# A helical minibinder on a *Streptomyces* cobalamin-dependent protein

Glu47 is the most distinctive residue of this site: an acidic side chain on a target helix, beside a largely nonpolar surface formed by Leu44, Ala45, Ala48 and Ala51. The target is a cobalamin-dependent protein from *Streptomyces*, possibly one domain of it. The structures and the effects of every substitution were computed by modelling and scoring the interface, not measured.

Target: MNDSVVIAVHPDHRATEPVGPVGTPAAAAGPVVLACVPGEQHSLALEALHAGLVELGLPTRMFGAAVPTEALTAAVRRLGPKAVLLWAQTRSTADLPLARHVADTRWGVKGARGHPAVLLGGPGWAGRPVRGMLRPPGLRDALGTLSALYDPLAPVTRS

Starting minibinder: MKTKIERLEELIEELWDLLDDDDDEVKEAVSQFVSLIEVFFEFKELTKNPKVTKKLKKKLYREFIDREEEIKELNPKNVDEIIEKFEEMLEIL

Modelled complex:
């Protein structure tokens, strides 16, 4: 059922990427990646968010519960996501070093490098300010924040 | 006459009043469950998607069982009342 995520793009297929710029997609934007951090089995909120994003027509890659660190980091580099939302239900699963690593990931060529917005979902992240990352307070706000990333008129100087 | 949101807010406040300020493990278990109920309720208000709603509701019932077991193992002074509040919140769904 979720095998499409596993078989989407095997690293071997991309092991011989061309030297120069490849596949400048005319309209393709990076997806929203949704994942529970390693050890985090509580996927209910992530499934709700996924369904909401699909209804909004936003490109989405849902990885589900307890995504291993290596799989998450490889997916971020391969997919070049517009945003990554990491769910942690408990303080013991809220892997802040992993979230920071994802937020620091870059891809692409000099002068045009991409990076993801990182959203931290769930009560596991509570109690700590997280610089450079976002903590939406609820599902409505998460959907609004993620939608705004795909709006070419997103706030530059508008009120 | 109270809306579902107003009733949920009351139940959450009453639940917090049952908890000992010094019992961080019970407070965390309660916070975990309450956060999932809030997500589920918010989802129902934002979308009309009965198949996903049914799936999420099944997961929420399983979460209730897990949190009930955890709270019983922690054995706080007001364990029975805490469980009753969880059940009242589920009835609002």
């Amino acid at each position: 059922m979720n095998d499409s995520v596993v078989i989407a793009v095997h690293p071997d297929h991309r092991a011989t990427e061309p030297v120069g710029p490849v596949g400048t997609p005319a309209a393709a934007a990076g997806p929203v990646v949704l994942a529970c951090v390693p050890g985090e089995q509580h996927s209910l909120a992530l499934e709700a968010l996924h369904a909401g994003l699909v209804e909004l027509g936003l490109p989405t890659r849902m990885f589900g519960a307890a995504v291993p660190t290596e799989a998450l980091t490889a997916a971020v580099r391969r997919l070049g996501p517009k945003a990554v939302l990491l769910w942690a239900q408990t303080r013991s699963t809220a892997d802040l070093p992993l979230a920071r690593h994802v937020a620091d990931t870059r891809w692409g060529v000099k002068g045009a490098r991409g990076h993801p917005a990182v959203l931290l979902g769930g009560p596991g992240w509570a109690g700590r300010p997280v610089r450079g990352m976002l903590r939406p307070p609820g599902l409505r706000d998460a959907l609004g924040t993620l939608s705004a990333l795909y709006d070419p008129l997103a706030p530059v100087t508008r009120s | 006459m109270k809306t579902k949101i107003e009733r949920l807010e009351e139940l959450i406040e009453e639940l917090w009043d049952l908890l000992d300020d010094d019992d961080d493990e019970v407070k965390e278990a309660v916070s975990q469950f309450v956060s999932l109920i809030e997500v589920f309720f918010e989802f129902k208000e934002l979308t009309k998607n009965p198949k996903v709603t049914k799936k999420l509701k099944k997961k929420l019932y399983r979460e209730f069982i897990d949190r009930e077991e955890e709270i019983k193992e922690l054995n706080p002074k007001n364990v029975d009342e805490i469980i009753e509040k969880f059940e009242e919140m589920l009835e609002i769904l």

In the starting model, binder helices 2 and 3 covered the site. Lys55 and Lys59 formed salt bridges with target Glu47, while Leu36, Val39, Phe43, Leu56 and Leu60 packed against the nonpolar surface. Residue 32 lay near target Gln89 and Thr90, and Glu42 and Leu46 lay near Leu139. This was the first parent sequence.

## 1. V39T/F43Y

Both substitutions lay on helix 2, facing the target's alanines. The mutant ranked worse than the parent sequence, which was retained. Thr39 still packed on target Ala45, and Tyr43 kept the contacts of Phe43 with Ala48, Ala51 and Leu139 while adding a hydrogen bond to Glu55. A plausible reason is that added polarity suited this nonpolar patch poorly, though the two changes were not separated.

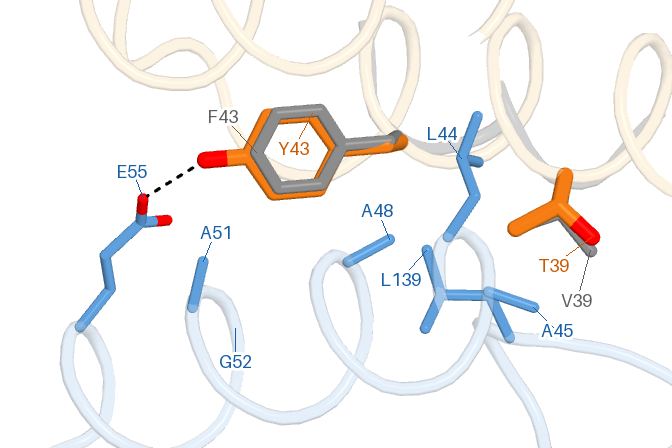
V39T and F43Y near target Ala45, Ala48, Ala51, Glu55 and Leu139, with the old side chains gray, the new ones orange and the target's residues blue. These views use one predicted model apiece and draw its polar contacts as dashes; only those that persist from model to model count as bonds in the text.

## 2. D22E/Q32E/R67F/F86I

Only residue 32, on helix 2, had firm target contacts; residue 67 sat at the edge, and residues 22 and 86 lay away from the site. Predicted affinity was higher, so all four substitutions were carried into the new parent sequence. Glu32 kept the backbone hydrogen bond to target Gln89 and the packing on Gln89 and Thr90. Elsewhere, Glu28 lost its hydrogen bond to the backbone of Arg91, and Asn49 lost its bond to Glu55. The contacts therefore do not explain the gain, and no single substitution can be credited.

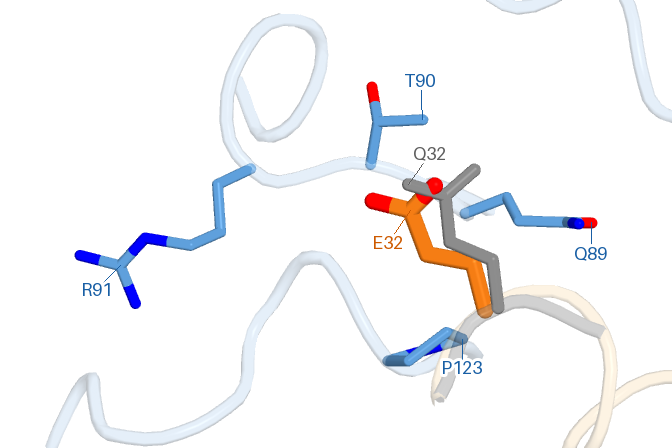
Q32E beside target Gln89, Thr90, Arg91 and Pro123.

## 3. L36G/E42Q

Two helix 2 contact residues changed together. The mutant underperformed the parent sequence in silico and was not carried forward. Leu36 had packed on target Gln89, whereas Gly36 made only marginal contact there. Gln42 retained the side-chain hydrogen bond to the backbone of Leu139 but lost packing on Gly138. Loss of the leucine side chain probably contributed, since glycine offers almost nothing to pack, but the share due to E42Q is unknown.

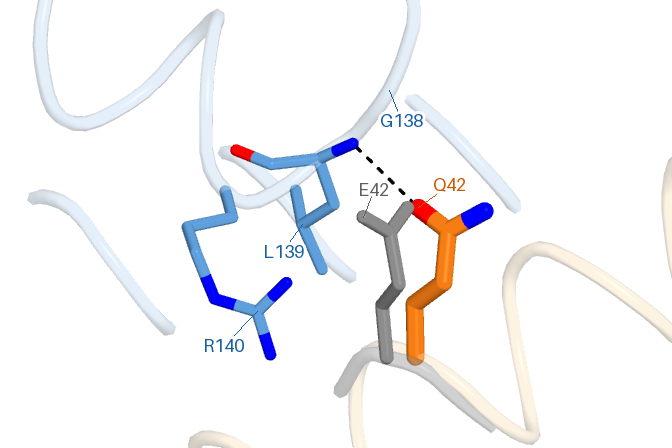
E42Q beside target Gly138, Leu139 and Arg140.

## 4. E32N/S35N/F43L/L46I

These four substitutions ran along the target-facing side of helix 2. The mutant scored about level with the parent sequence, which stayed in place. Asn32 replaced a backbone hydrogen bond to target Gln89 with one from its side chain to the backbone of Gln89, and exchanged Thr90 for Pro123. Asn35 still packed on Pro123. Leu43 lost contact with Ala51, while Ile46 added Leu143 to Leu139 and Arg140. The set was tolerated as a whole, perhaps because the nonpolar positions stayed nonpolar; individual effects could have cancelled.

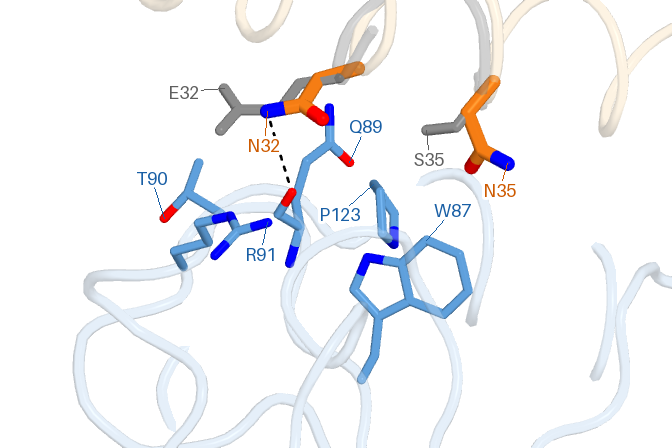
E32N and S35N near target Trp87, Gln89, Thr90, Arg91 and Pro123.

## 5. F33Y/V39I/E42L/E63N

Three changes fell on helix 2 and one on helix 3. Together they were predicted to be strongly damaging, and the parent sequence was kept. Before the change, Val39 packed on target Ala45, Glu42 bonded to the backbone of Leu139, and Glu63 packed on His42. The mutant could not be placed reliably on the target, so its new contacts cannot be read. E42L removed a charged, hydrogen-bonding side chain, a possible contributor, but the cause was not isolated.

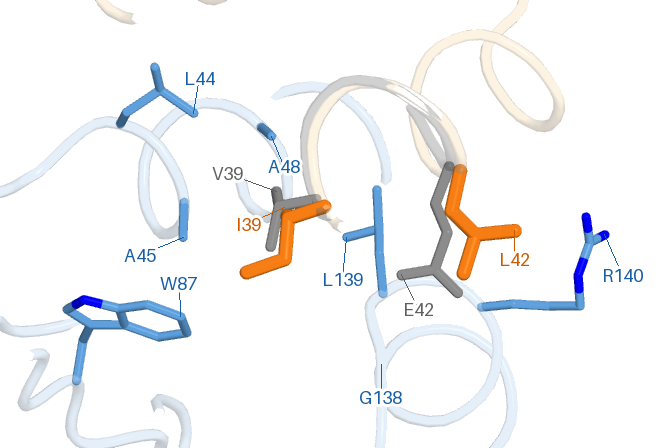
V39I and E42L, laid onto the earlier design's pose, near target Ala45, Gly138, Leu139 and Arg140.

## 6. R62K/L93V

Arg62 on helix 3 and Leu93 at the chain's end both lay clear of the target. The mutant was neither superior nor inferior by the score, and the parent sequence did not change. Neither position gained a steady contact. Thr47 exchanged its hydrogen bond to target Glu55 for packing on the same residue. The flat result fits two conservative substitutions outside the interface.

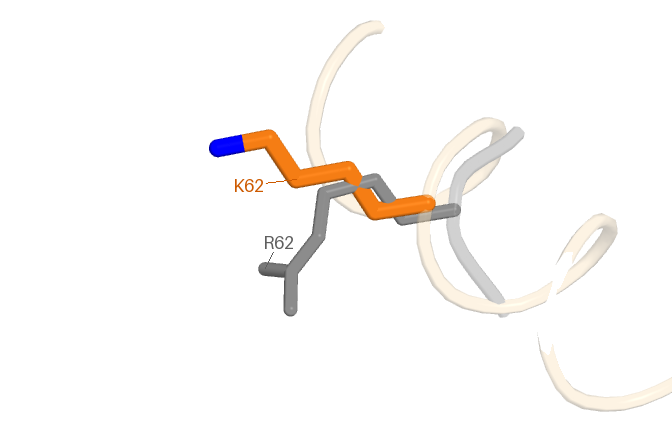
R62K on helix 3, with no target residue close enough to be drawn.

## 7. E32N/L46Y

This pair changed two helix 2 contact positions, starting again from Glu32 and Leu46. It outperformed the parent sequence in silico, and both substitutions were carried forward. Asn32 kept the backbone hydrogen bond to target Gln89 and added one from its side chain to the backbone of Gln89, while its packing moved from Thr90 to Pro123. Tyr46 exchanged Leu139 and Arg140 for Leu143. The extra hydrogen bond may have helped, but the pair was never split, so the credit remains shared.

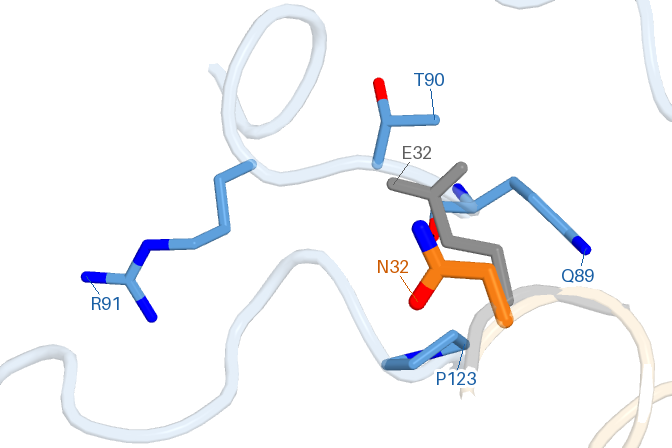
E32N beside target Gln89, Thr90, Arg91 and Pro123.

## 8. E38K/K55Y

Residue 38 on helix 2 had no steady target contact, whereas Lys55 on helix 3 faced Glu47. Predicted affinity was essentially unchanged, and the parent sequence stood. Tyr55 replaced the salt bridge to target Glu47 with a hydrogen bond and packing on the same residue. That exchange may have been roughly even, since tyrosine can offer both polarity and an aromatic surface, although E38K could have masked a small effect.

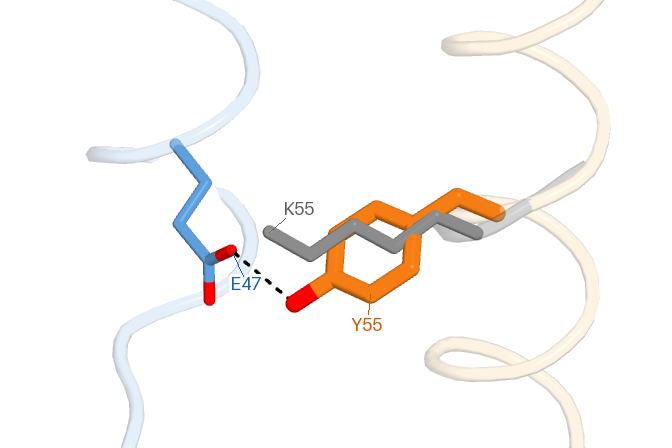
K55Y beside target Glu47.

## 9. S35D/Y46L

One substitution put an acid near target Pro123; the other returned residue 46 to leucine. The mutant ranked far worse, and the parent sequence was retained. Asp35 nearly lost the packing that Ser35 had made on Pro123, while Leu46 regained Leu139 and Arg140 in place of Leu143. A charge beside nonpolar proline is a likely liability, but the two changes were made together.

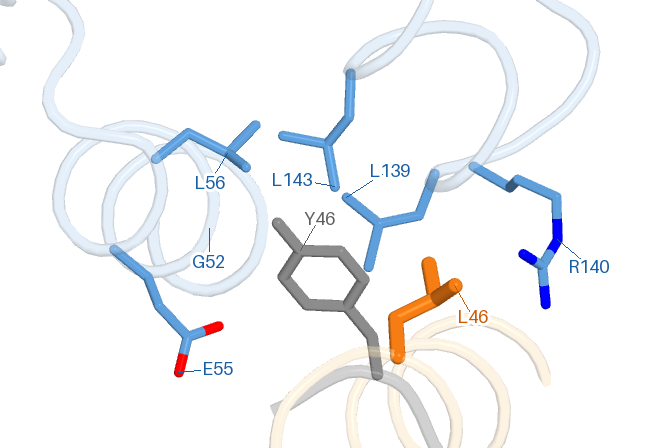
Y46L near target Glu55, Leu139, Arg140 and Leu143.

## 10. E28W/S35F/T47E/L60I

These substitutions were spread over helix 2, the following loop and helix 3. The combination was predicted to be severely damaging and was dropped. In the parent sequence, Glu28 packed on target Arg91, Ser35 on Pro123 and Leu60 on Leu44, while Thr47 bonded to Glu55. No reliable placement was found for the mutant. T47E set an acid near acidic Glu55, where repulsion is plausible, but two bulky aromatics arrived at the same time.

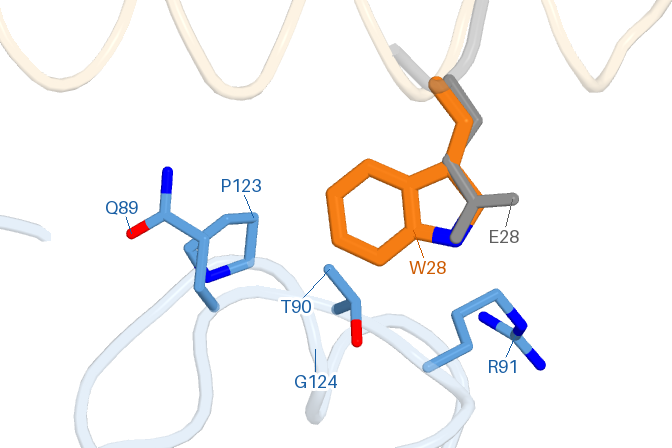
E28W, laid onto the earlier design's pose, near target Gln89, Thr90, Arg91 and Pro123.

## 11. L19A/A29V/F43Y/E87D

Only residue 43 touched the target; the others sat elsewhere on helices 1, 2 and 4. The mutant was inferior by the score, and the parent sequence remained. Tyr43 kept the packing of Phe43 on target Ala48, Ala51 and Leu139 and gained packing and a hydrogen bond with Glu55. Those additions did not bring a better rank. The hydroxyl may have been costly in nonpolar surroundings, but L19A could also have weakened the binder's own packing.

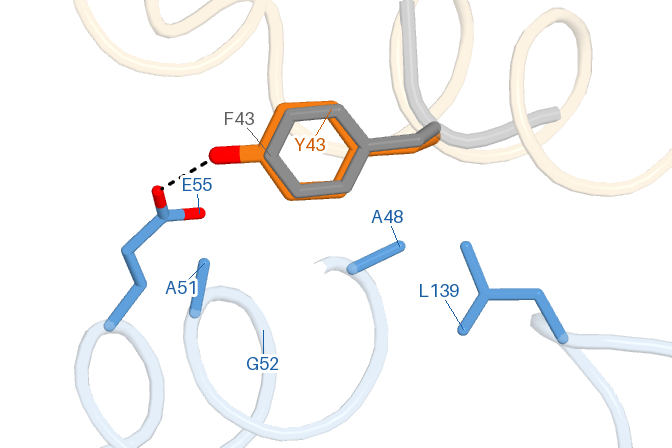
F43Y near target Ala48, Ala51, Glu55 and Leu139.

## 12. L36T/V52L

Residue 36 on helix 2 became polar, and residue 52 on helix 3 became larger. Predicted affinity was lower, so neither change was kept. Thr36 packed on target Leu44 and hydrogen-bonded to Gln89, while Leu52 packed on Ala51, which Val52 had only approached. More contacts thus accompanied a poorer rank. The smaller, more polar threonine may have been a weak substitute for leucine, though V52L was not tested alone.

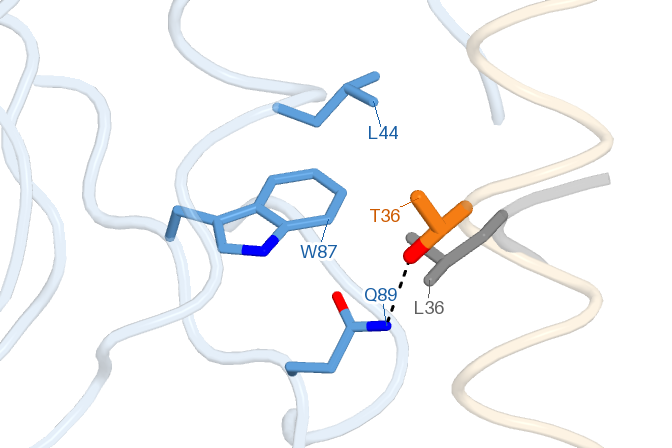
L36T near target Leu44, Trp87 and Gln89.

## 13. L36A/F43Y

Both changes were on the target-facing side of helix 2. This mutant also ranked worse than the parent sequence, which was retained. Ala36 had only slight contact with target Leu44 and Gln89. Tyr43 kept its packing and gained the Glu55 hydrogen bond, and Glu42 bonded to the backbone of Arg140. These gains did not offset the loss, perhaps because alanine gave up much of leucine's nonpolar surface.

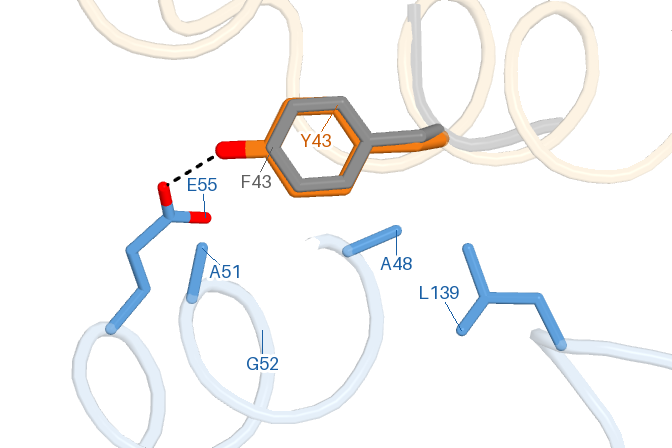
F43Y near target Ala48, Ala51, Glu55 and Leu139.

## 14. E45Q/Y46I

These neighbors sat near the end of helix 2. The mutant matched the parent sequence closely and did not replace it. Gln45 came only marginally near target Arg140, while Ile46 packed on Leu139 and Arg140 instead of Leu143. Glu28 lost its packing on Arg91. The pair was tolerated, perhaps because isoleucine still offered a nonpolar surface at residue 46.

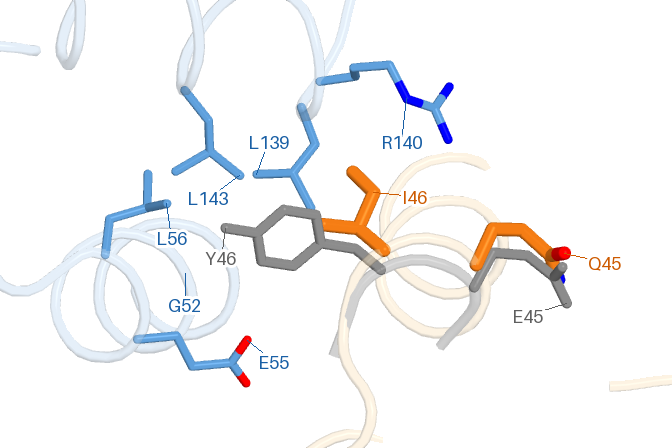
Y46I and E45Q near target Leu139, Arg140 and Leu143.

## 15. N32Y/Y46R/L56A/E63D

Four contact positions on helices 2 and 3 changed at once. The mutant ranked far below the parent sequence and was rejected. The parent's Asn32 bonded to target Gln89, Tyr46 packed on Leu143, Leu56 packed on Ala48, and Glu63 bonded to His42. The mutant had no dependable placement from which to read replacements. Y46R put a positive charge near Arg140, and L56A removed nonpolar surface; either could have contributed.

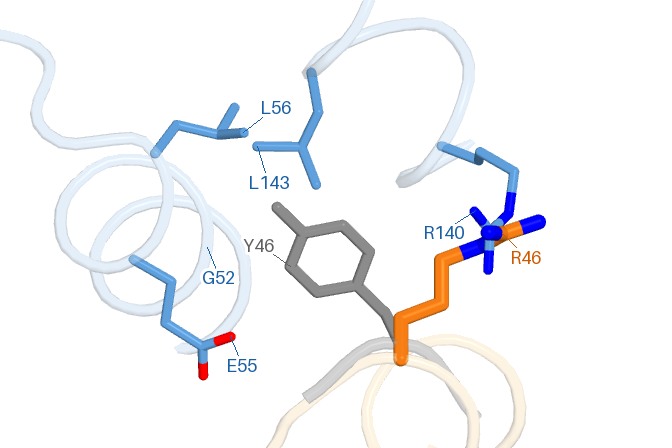
Y46R, laid onto the earlier design's pose, near target Glu55, Arg140 and Leu143.

## The final design

The best-ranked sequence was the mutant from the seventh round. It differed from the start by D22E, Q32N, L46Y, R67F and F86I, and its predicted affinity was higher than that of the starting design.

Final design: MKTKIERLEELIEELWDLLDDEDDEVKEAVSNFVSLIEVFFEFKEYTKNPKVTKKLKKKLYREFIDFEEEIKELNPKNVDEIIEKIEEMLEIL

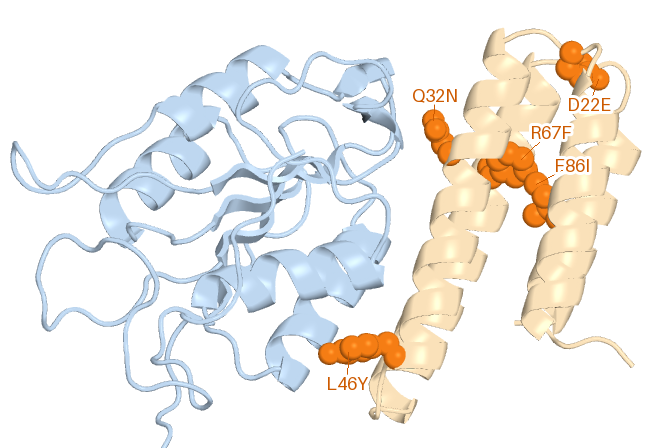
The whole final complex, with the target pale blue, the binder pale orange and the side chains that differ from the start shown as orange spheres.

## What this target wants from a binder

The predictions favor a nonpolar center on helix 2. Leucine is the best-supported choice at residue 36: glycine, alanine and threonine all appeared in lower-ranked mutants, though always with a partner. Phenylalanine is favored at residue 43, since every set containing tyrosine ranked worse despite its bond to target Glu55; leucine was tolerated in one set. Valine is the safest choice at residue 39, and leucine at residues 56 and 60, with less certainty because their replacements came in groups.

Around that center, polarity should match the neighbor. Asparagine at residue 32 suits the backbone of target Gln89, and a small, uncharged residue suits position 35 beside Pro123. Glutamate is favored at residue 42, near the backbone of Leu139, and at residue 63, near His42. Lys59 complements Glu47, while residue 55 appears to accept lysine or tyrosine. Residue 46 accommodated tyrosine or isoleucine.

The patterns to avoid are shrinking residue 36, adding a hydroxyl at residue 43, and placing an acid at residue 35 or near target Glu55. The last two rest on mixed sets, so they are cautions, not rules. Extra contacts alone did not guarantee a better predicted rank.